The target is a 2Fe-2S ferredoxin-type domain-containing protein from Alphaproteobacteria.

Target sequence: MGVDQDQSMELQKLADVKLIITDRAGEVRNVTAQSGDVLMQVLREHVDLTLGTCGGAISCGTCLVTLSPQWLASLPAASDDEAEMLEALDAGAFSRLSCQLAVDAAADGMEATIAPEE

Starting binder sequence: SEYEREIRRIQGMIRRAEERRERDKRLLKEAIEEYKRVKRTSGSSRERRRAKRRVITKERNVREDKIYLEWLQQLLRETIAEAERAARQ

Folding the sequences together gives this model.
Amino acid sequence: MGVDQDQSMELQKLADVKLIITDRAGEVRNVTAQSGDVLMQVLREHVDLTLGTCGGAISCGTCLVTLSPQWLASLPAASDDEAEMLEALDAGAFSRLSCQLAVDAAADGMEATIAPEE
Amino acid sequence: SEYEREIRRIQGMIRRAEERRERDKRLLKEAIEEYKRVKRTSGSSRERRRAKRRVITKERNVREDKIYLEWLQQLLRETIAEAERAARQ
């Protein structure tokens, strides 16, 4: 057990967060994000440029994603505004708005699915 | 303790998941009644398809509510077990 090994693991977690994304066509993509990135922006950049039509103002559902339960349980509860929008979208229990989520170490290796249009 | 705080956090999530499930069961019942109404009143094919899709979506939501609730209950059991092990040390 060396200090270099512990420090290397810590730096990797802070610098890179690896995500497994299923896009609207059902294609699985491996995406690398940085800790602190907004999930919607990561998905726009690497997977689907049409996400986030409202720019994160919580007025449309284009950034809707479904998350693994492990990832979902690690996140803070949705704000009242996000919860209201999720309700309006008839979103299921595993759904969040990616514009409201920061990627962090807890997200490393986690799976998300971009919700279909409509 | 930190374990007590975490246990309370998970219990809060469980309570909210239970409330969500009860709400979604009511919404499912309502969607089913609306679909029956549309079929009786000779609604257009588009209206019938839309009403049927709402039932299917609400059924999915109720199933997901159950799955997440069960996952949270397991998480709670595991957290309590960890707290008990820590207390014996």

All structures, and all judgments of whether a substitution helps, harms or preserves binding, are computed rather than measured.

## R20L

The starting design is the first template. It has no reliable placement on the target, so its residues have no assignable contacts. R20L replaces an arginine in its first helix. According to the prediction, this makes the binder worse at holding the target. The mutant also lacks a dependable pose, leaving the loss unexplained.

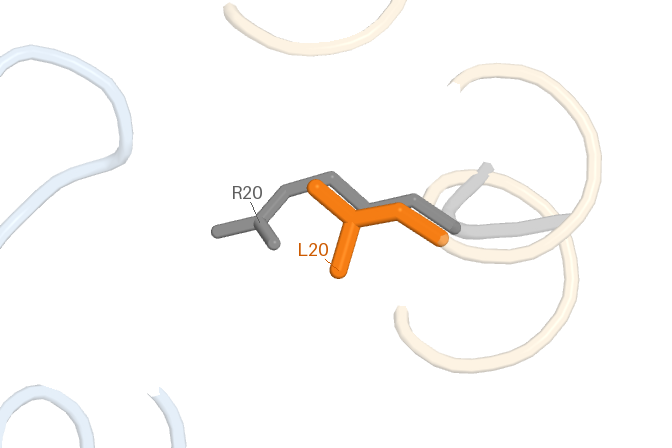
R20L with the binders superimposed, the old side chain gray and the new orange; target residues, where drawn, are blue. Throughout, dashed lines are the polar contacts of just the one model drawn; some don't hold up in repeat predictions, and the text doesn't count them.

## R9S

R9S shortens another first-helix arginine to serine. The resulting complex is likely looser than the template's. A positive charge is lost, but no defined interface shows why that matters.

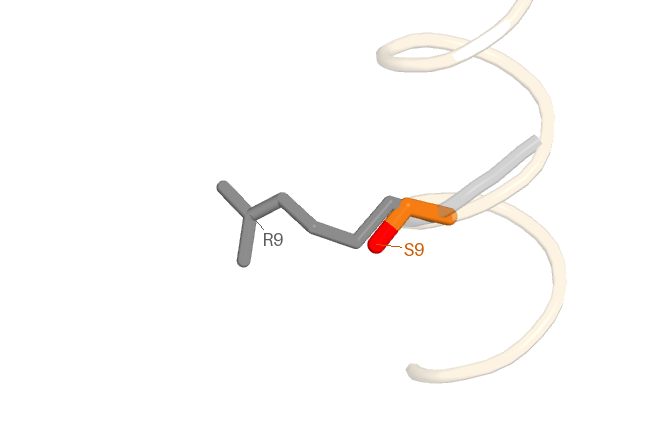
R9S, with the binders superimposed.

## Y68V

Y68V exchanges an aromatic ring in the binder's second helix for a small, branched side chain. The substitution is predicted to weaken binding. Contacts remain uncertain and offer no explanation.

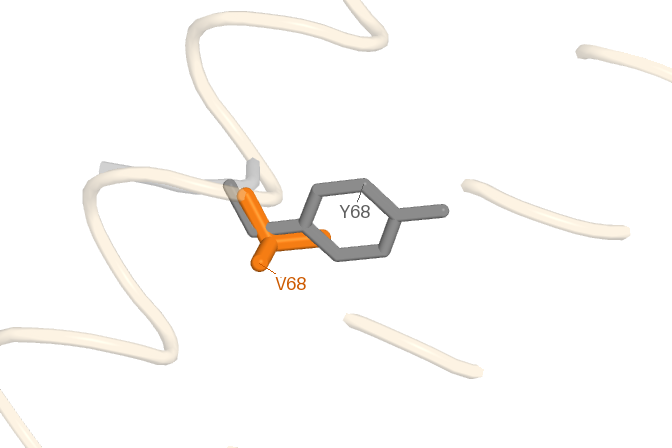
Y68V, with the binders superimposed.

## R23Q

R23Q puts a neutral amide in place of a first-helix arginine. On this prediction, binding would be weaker. The mutant finds no definite site either.

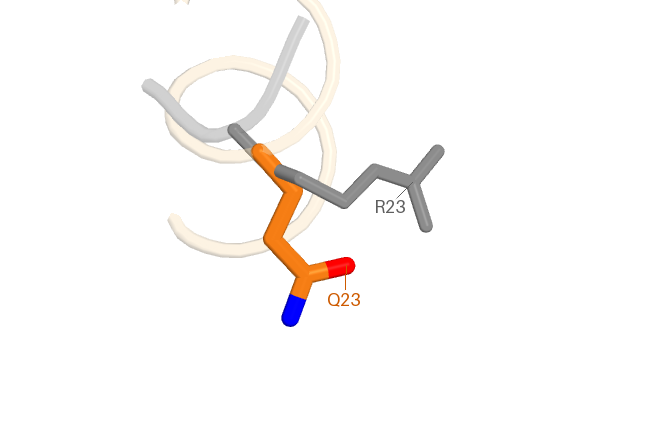
R23Q, with the binders superimposed.

## R20F

R20F gives binder position 20 an aromatic ring. The model has this mutant holding the target less well. Its pose is unreliable, but two hydrophobic replacements now suggest a preference for arginine's charge or hydrogen bonding.

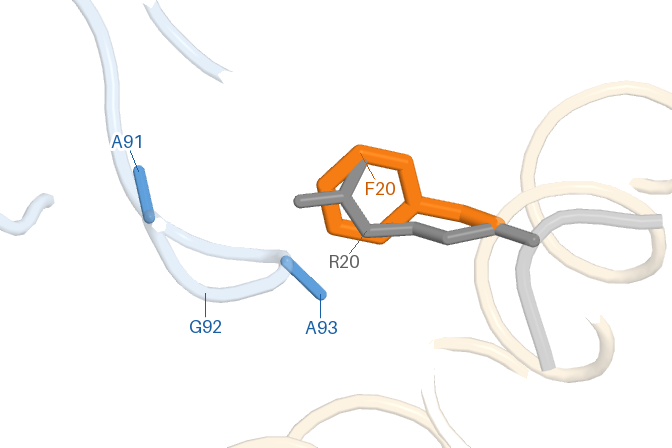
R20F beside target Ala91, Gly92 and Ala93.

## T57H

T57H enlarges a threonine in the binder's second helix. The predicted complex is looser than the template's. Placement is too uncertain to blame a particular contact.

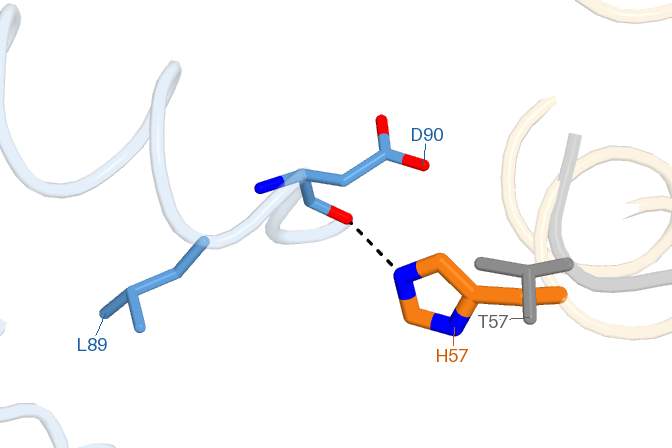
T57H beside target Leu89 and Asp90.

## Y68H

Y68H trades binder Tyr68 for a smaller, more polar ring. This weakens computed binding, again without a settled pose. Histidine and valine may both supply too little nonpolar bulk here.

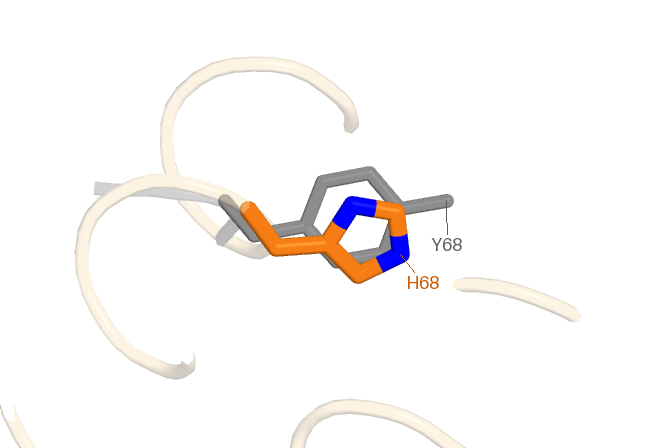
Y68H, with the binders superimposed.

## W71F

W71F reduces a second-helix tryptophan, still without assignable partners, to phenylalanine. On this prediction, binding would be far stronger. A defined pose appears, with binder Phe71 against target Pro69 and Gln70. Aromatic faces pack well on proline, and the smaller ring plausibly fits this helical patch better than the bulky indole. The mutant becomes the template.

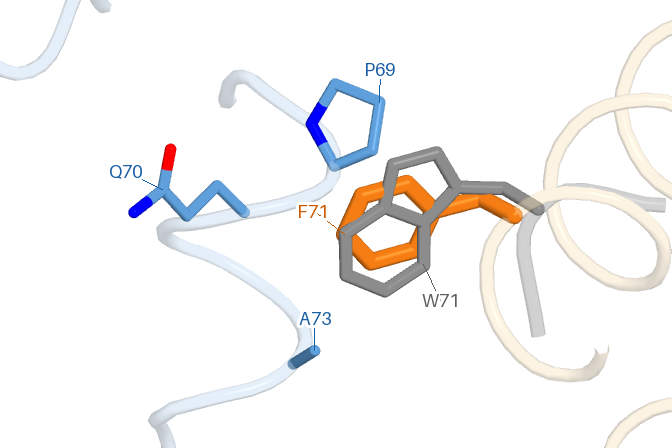
W71F beside target Pro69, Gln70 and Ala73.

## Y68L

Y68L replaces a tyrosine that now rests on target Pro69, Leu72 and Phe94. According to the prediction, the binder holds the target better. Leu68 keeps Leu72 and Phe94 and exchanges Pro69 for Ala93. Leucine probably suits this hydrophobic patch by reaching farther than valine and being less polar than histidine, although those were tried alongside Trp71. Y68L is carried forward.

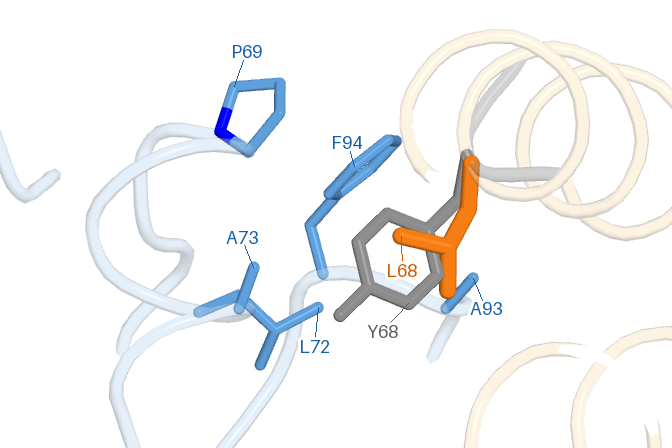
Y68L among target Pro69, Leu72, Ala93 and Phe94.

## Y35E, E47A and L68Y

Y35E in the first helix and E47A in the second alter residues with no lasting target contact, while L68Y reverts the leucine lying on target Leu72, Ala93 and Phe94. The complex is predicted to be tighter, and all three substitutions enter the template. Tyr68 again meets Pro69, Leu72 and Phe94, whereas Glu35 and Ala47 acquire no partners. The contacts do not explain the gain, and no single substitution can claim it.

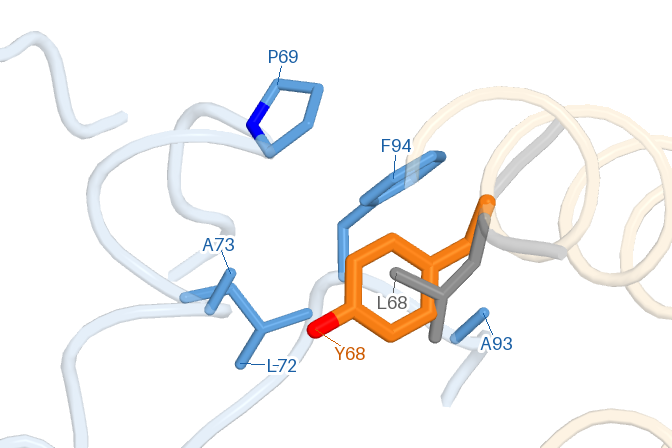
L68Y among target Pro69, Leu72, Ala93 and Phe94.

## R50M

R50M removes a second-helix charge that has no regular partner on the target. The substitution leaves predicted binding about as it is. Met50 is equally unengaged, which probably explains the tolerance, although binder Arg23 stops packing against target Glu87. The template is retained.

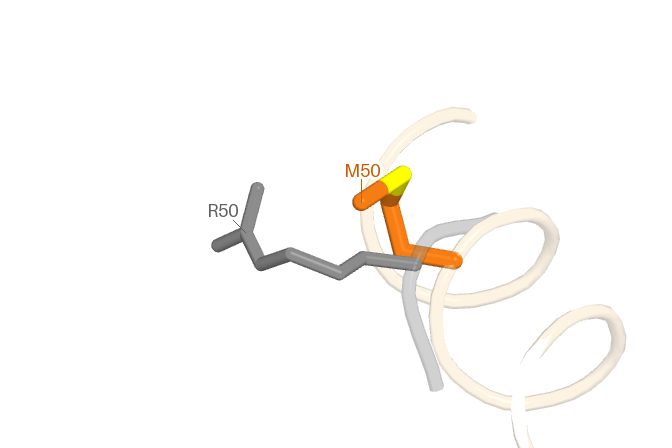
R50M, with no target residue near enough to draw.

## D65N, Y68L and F71K

Three second-helix residues change together. D65N alters an aspartate that grazes target Ala93, Y68L the tyrosine on Pro69, Leu72 and Phe94, and F71K the ring on Pro69 and Gln70. On this prediction, binding would be far weaker, and the template stands. The mutant has no reliable pose. Since Leu68 was acceptable earlier, suspicion falls on the charged lysine facing a proline, but Asn65 or the combination could also be responsible.

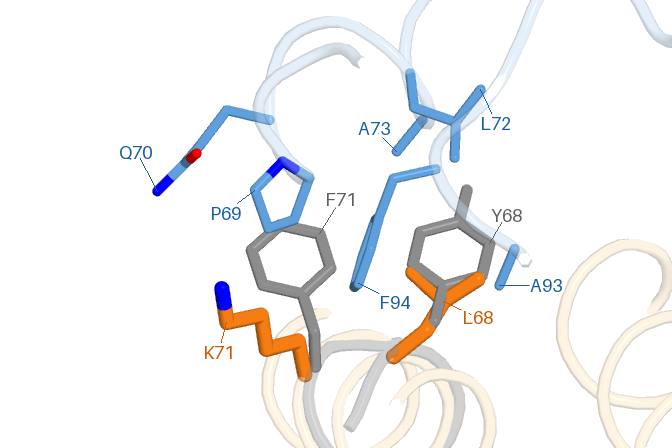
Y68L and F71K, superimposed on the template's pose, near target Pro69, Gln70, Leu72 and Phe94.

## R16M

R16M replaces a first-helix arginine that only brushes target Ala77. According to the prediction, the binder holds the target about as well as before. Met16 makes no persistent contact, and binder Arg23 again loses its packing against target Glu87. Position 16 appears peripheral, and the substitution is not kept.

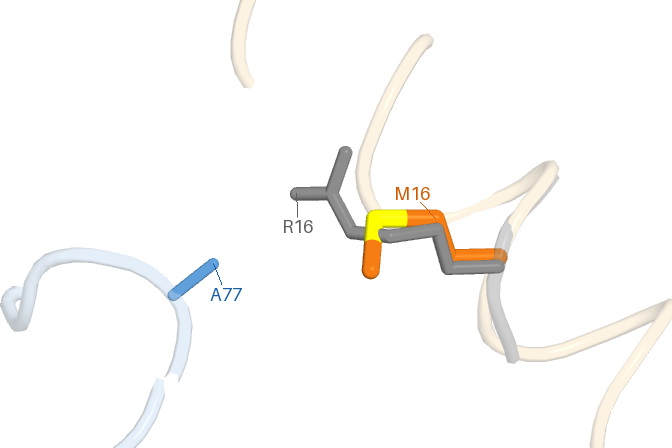
R16M beside target Ala77.

## Y68L with Glu35 and Ala47 present

Y68L recurs alone on the current template, removing the ring from target Pro69, Leu72 and Phe94. The modelled complex is about as tight as the template's, so Tyr68 stays. Leucine again contacts Leu72, Ala93 and Phe94. Either side chain seems able to cover the patch, with leucine's earlier advantage depending on background. By inference, the gain from Y35E, E47A and L68Y owes more to one or both of the first two.

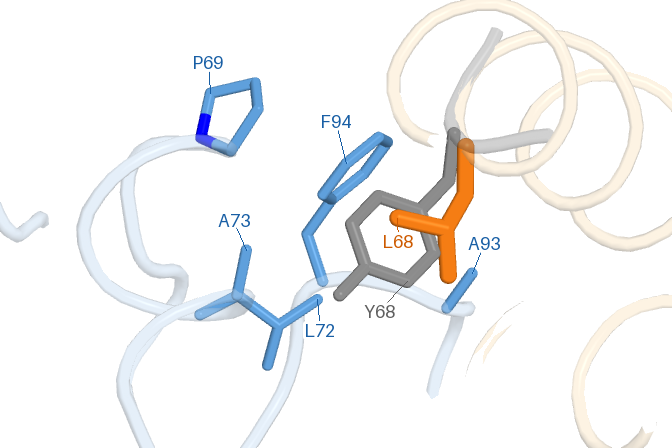
Y68L among target Pro69, Leu72, Ala93 and Phe94.

## A17M

A17M lengthens a first-helix alanine that makes no sustained target contact. The substitution strengthens predicted binding and joins the template. Met17 just reaches target Ala93, and binder Tyr68 gains a hydrogen bond to the backbone of target Ala73. With so light a direct touch, methionine may act mainly by settling neighbouring side chains.

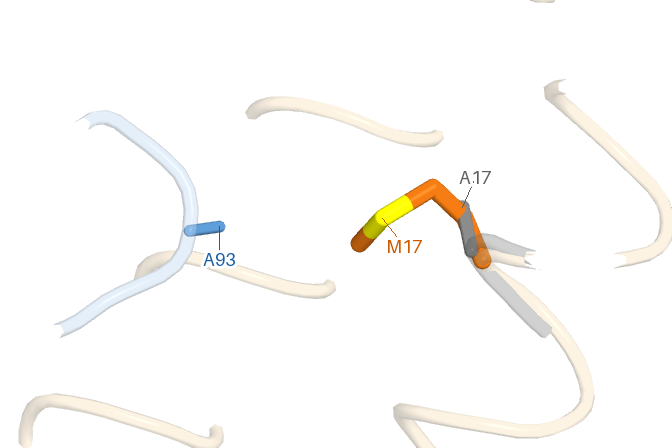
A17M beside target Ala93.

## E64L

E64L replaces a second-helix glutamate that hydrogen-bonds to the backbone of target Ala93 and lies against Phe94. On this prediction, binding would be little different. Leu64 keeps the Phe94 contact but loses the hydrogen bond, while binder Asn61 gains one to the backbone of target Asp90. These changes may offset each other. The template keeps Glu64.

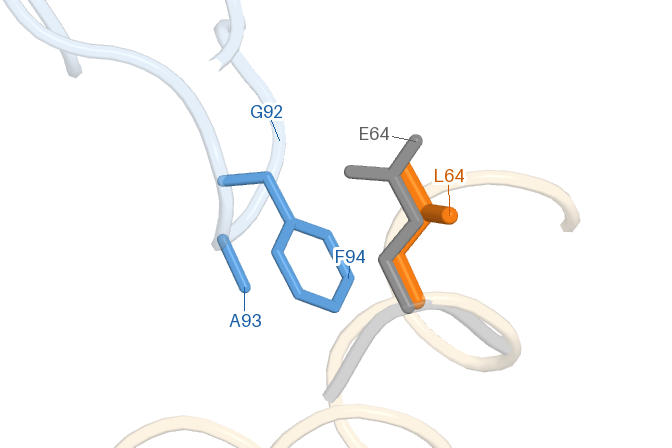
E64L beside target Gly92, Ala93 and Phe94.

## F71N

F71N puts a small amide in place of the ring covering target Pro69 and Gln70. According to the prediction, the binder is far worse at holding the target, and the substitution is dropped. Asn71 touches only Pro69, and binder Arg20 no longer packs against target Ala93. Taken with tryptophan's showing, this suggests that the site needs a nonpolar face of about phenylalanine's size.

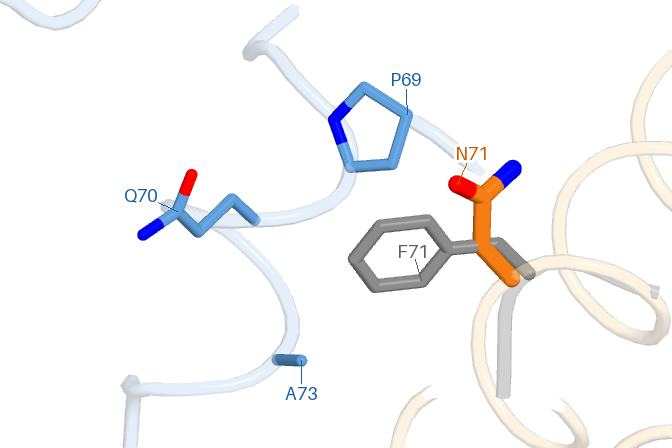
F71N beside target Pro69, Gln70 and Ala73.

## What the target asks of a binder

The best design carries A17M, Y35E, E47A and W71F. It has a confidently modelled interface and is predicted to bind far better than the start.

Final binder sequence: SEYEREIRRIQGMIRRMEERRERDKRLLKEAIEEEKRVKRTSGSSRARRRAKRRVITKERNVREDKIYLEFLQQLLRETIAEAERAARQ

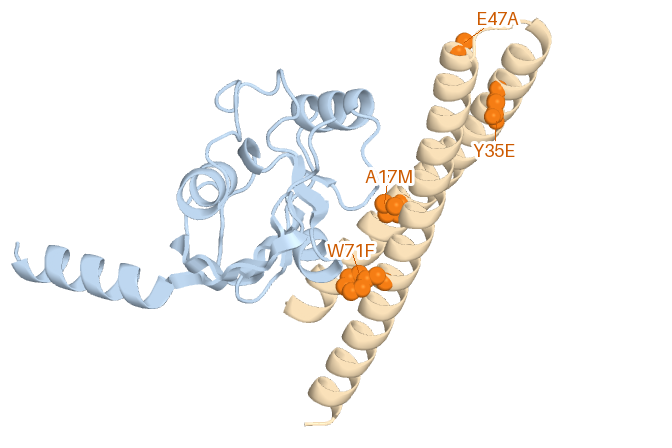
The final complex, with the target pale blue, the binder pale orange and side chains that differ from the start as orange spheres.

The predictions favor a second helix that covers target Pro69, Gln70, Leu72 and Phe94. Phenylalanine at binder position 71 is the clearest preference. Position 68 takes tyrosine or leucine, with tyrosine also able to bond to the target's Ala73 backbone. Binder Ile67 and Glu64 lie against Phe94, and leucine is tolerated at 64. From the first helix, Met13 rests on target Ala73, and methionine is favored over alanine at 17.

Polar side chains complete the modelled interface. Binder Arg9 hydrogen-bonds to the backbone of target Ala73 and Arg20 to that of Ala91 and Gly92, while Arg23 forms a salt bridge with target Glu87. Target Asp90 receives packing from binder Thr57, a salt bridge from Lys58, and hydrogen bonds from Asn61 and, at its backbone, Arg60. The losses at 9, 20, 23 and 57 agree with these roles, though they arose before a pose was defined.

The predictions thus favor keeping those three first-helix arginines and Thr57, and avoiding valine or histidine at 68 and tryptophan or a small polar residue at 71.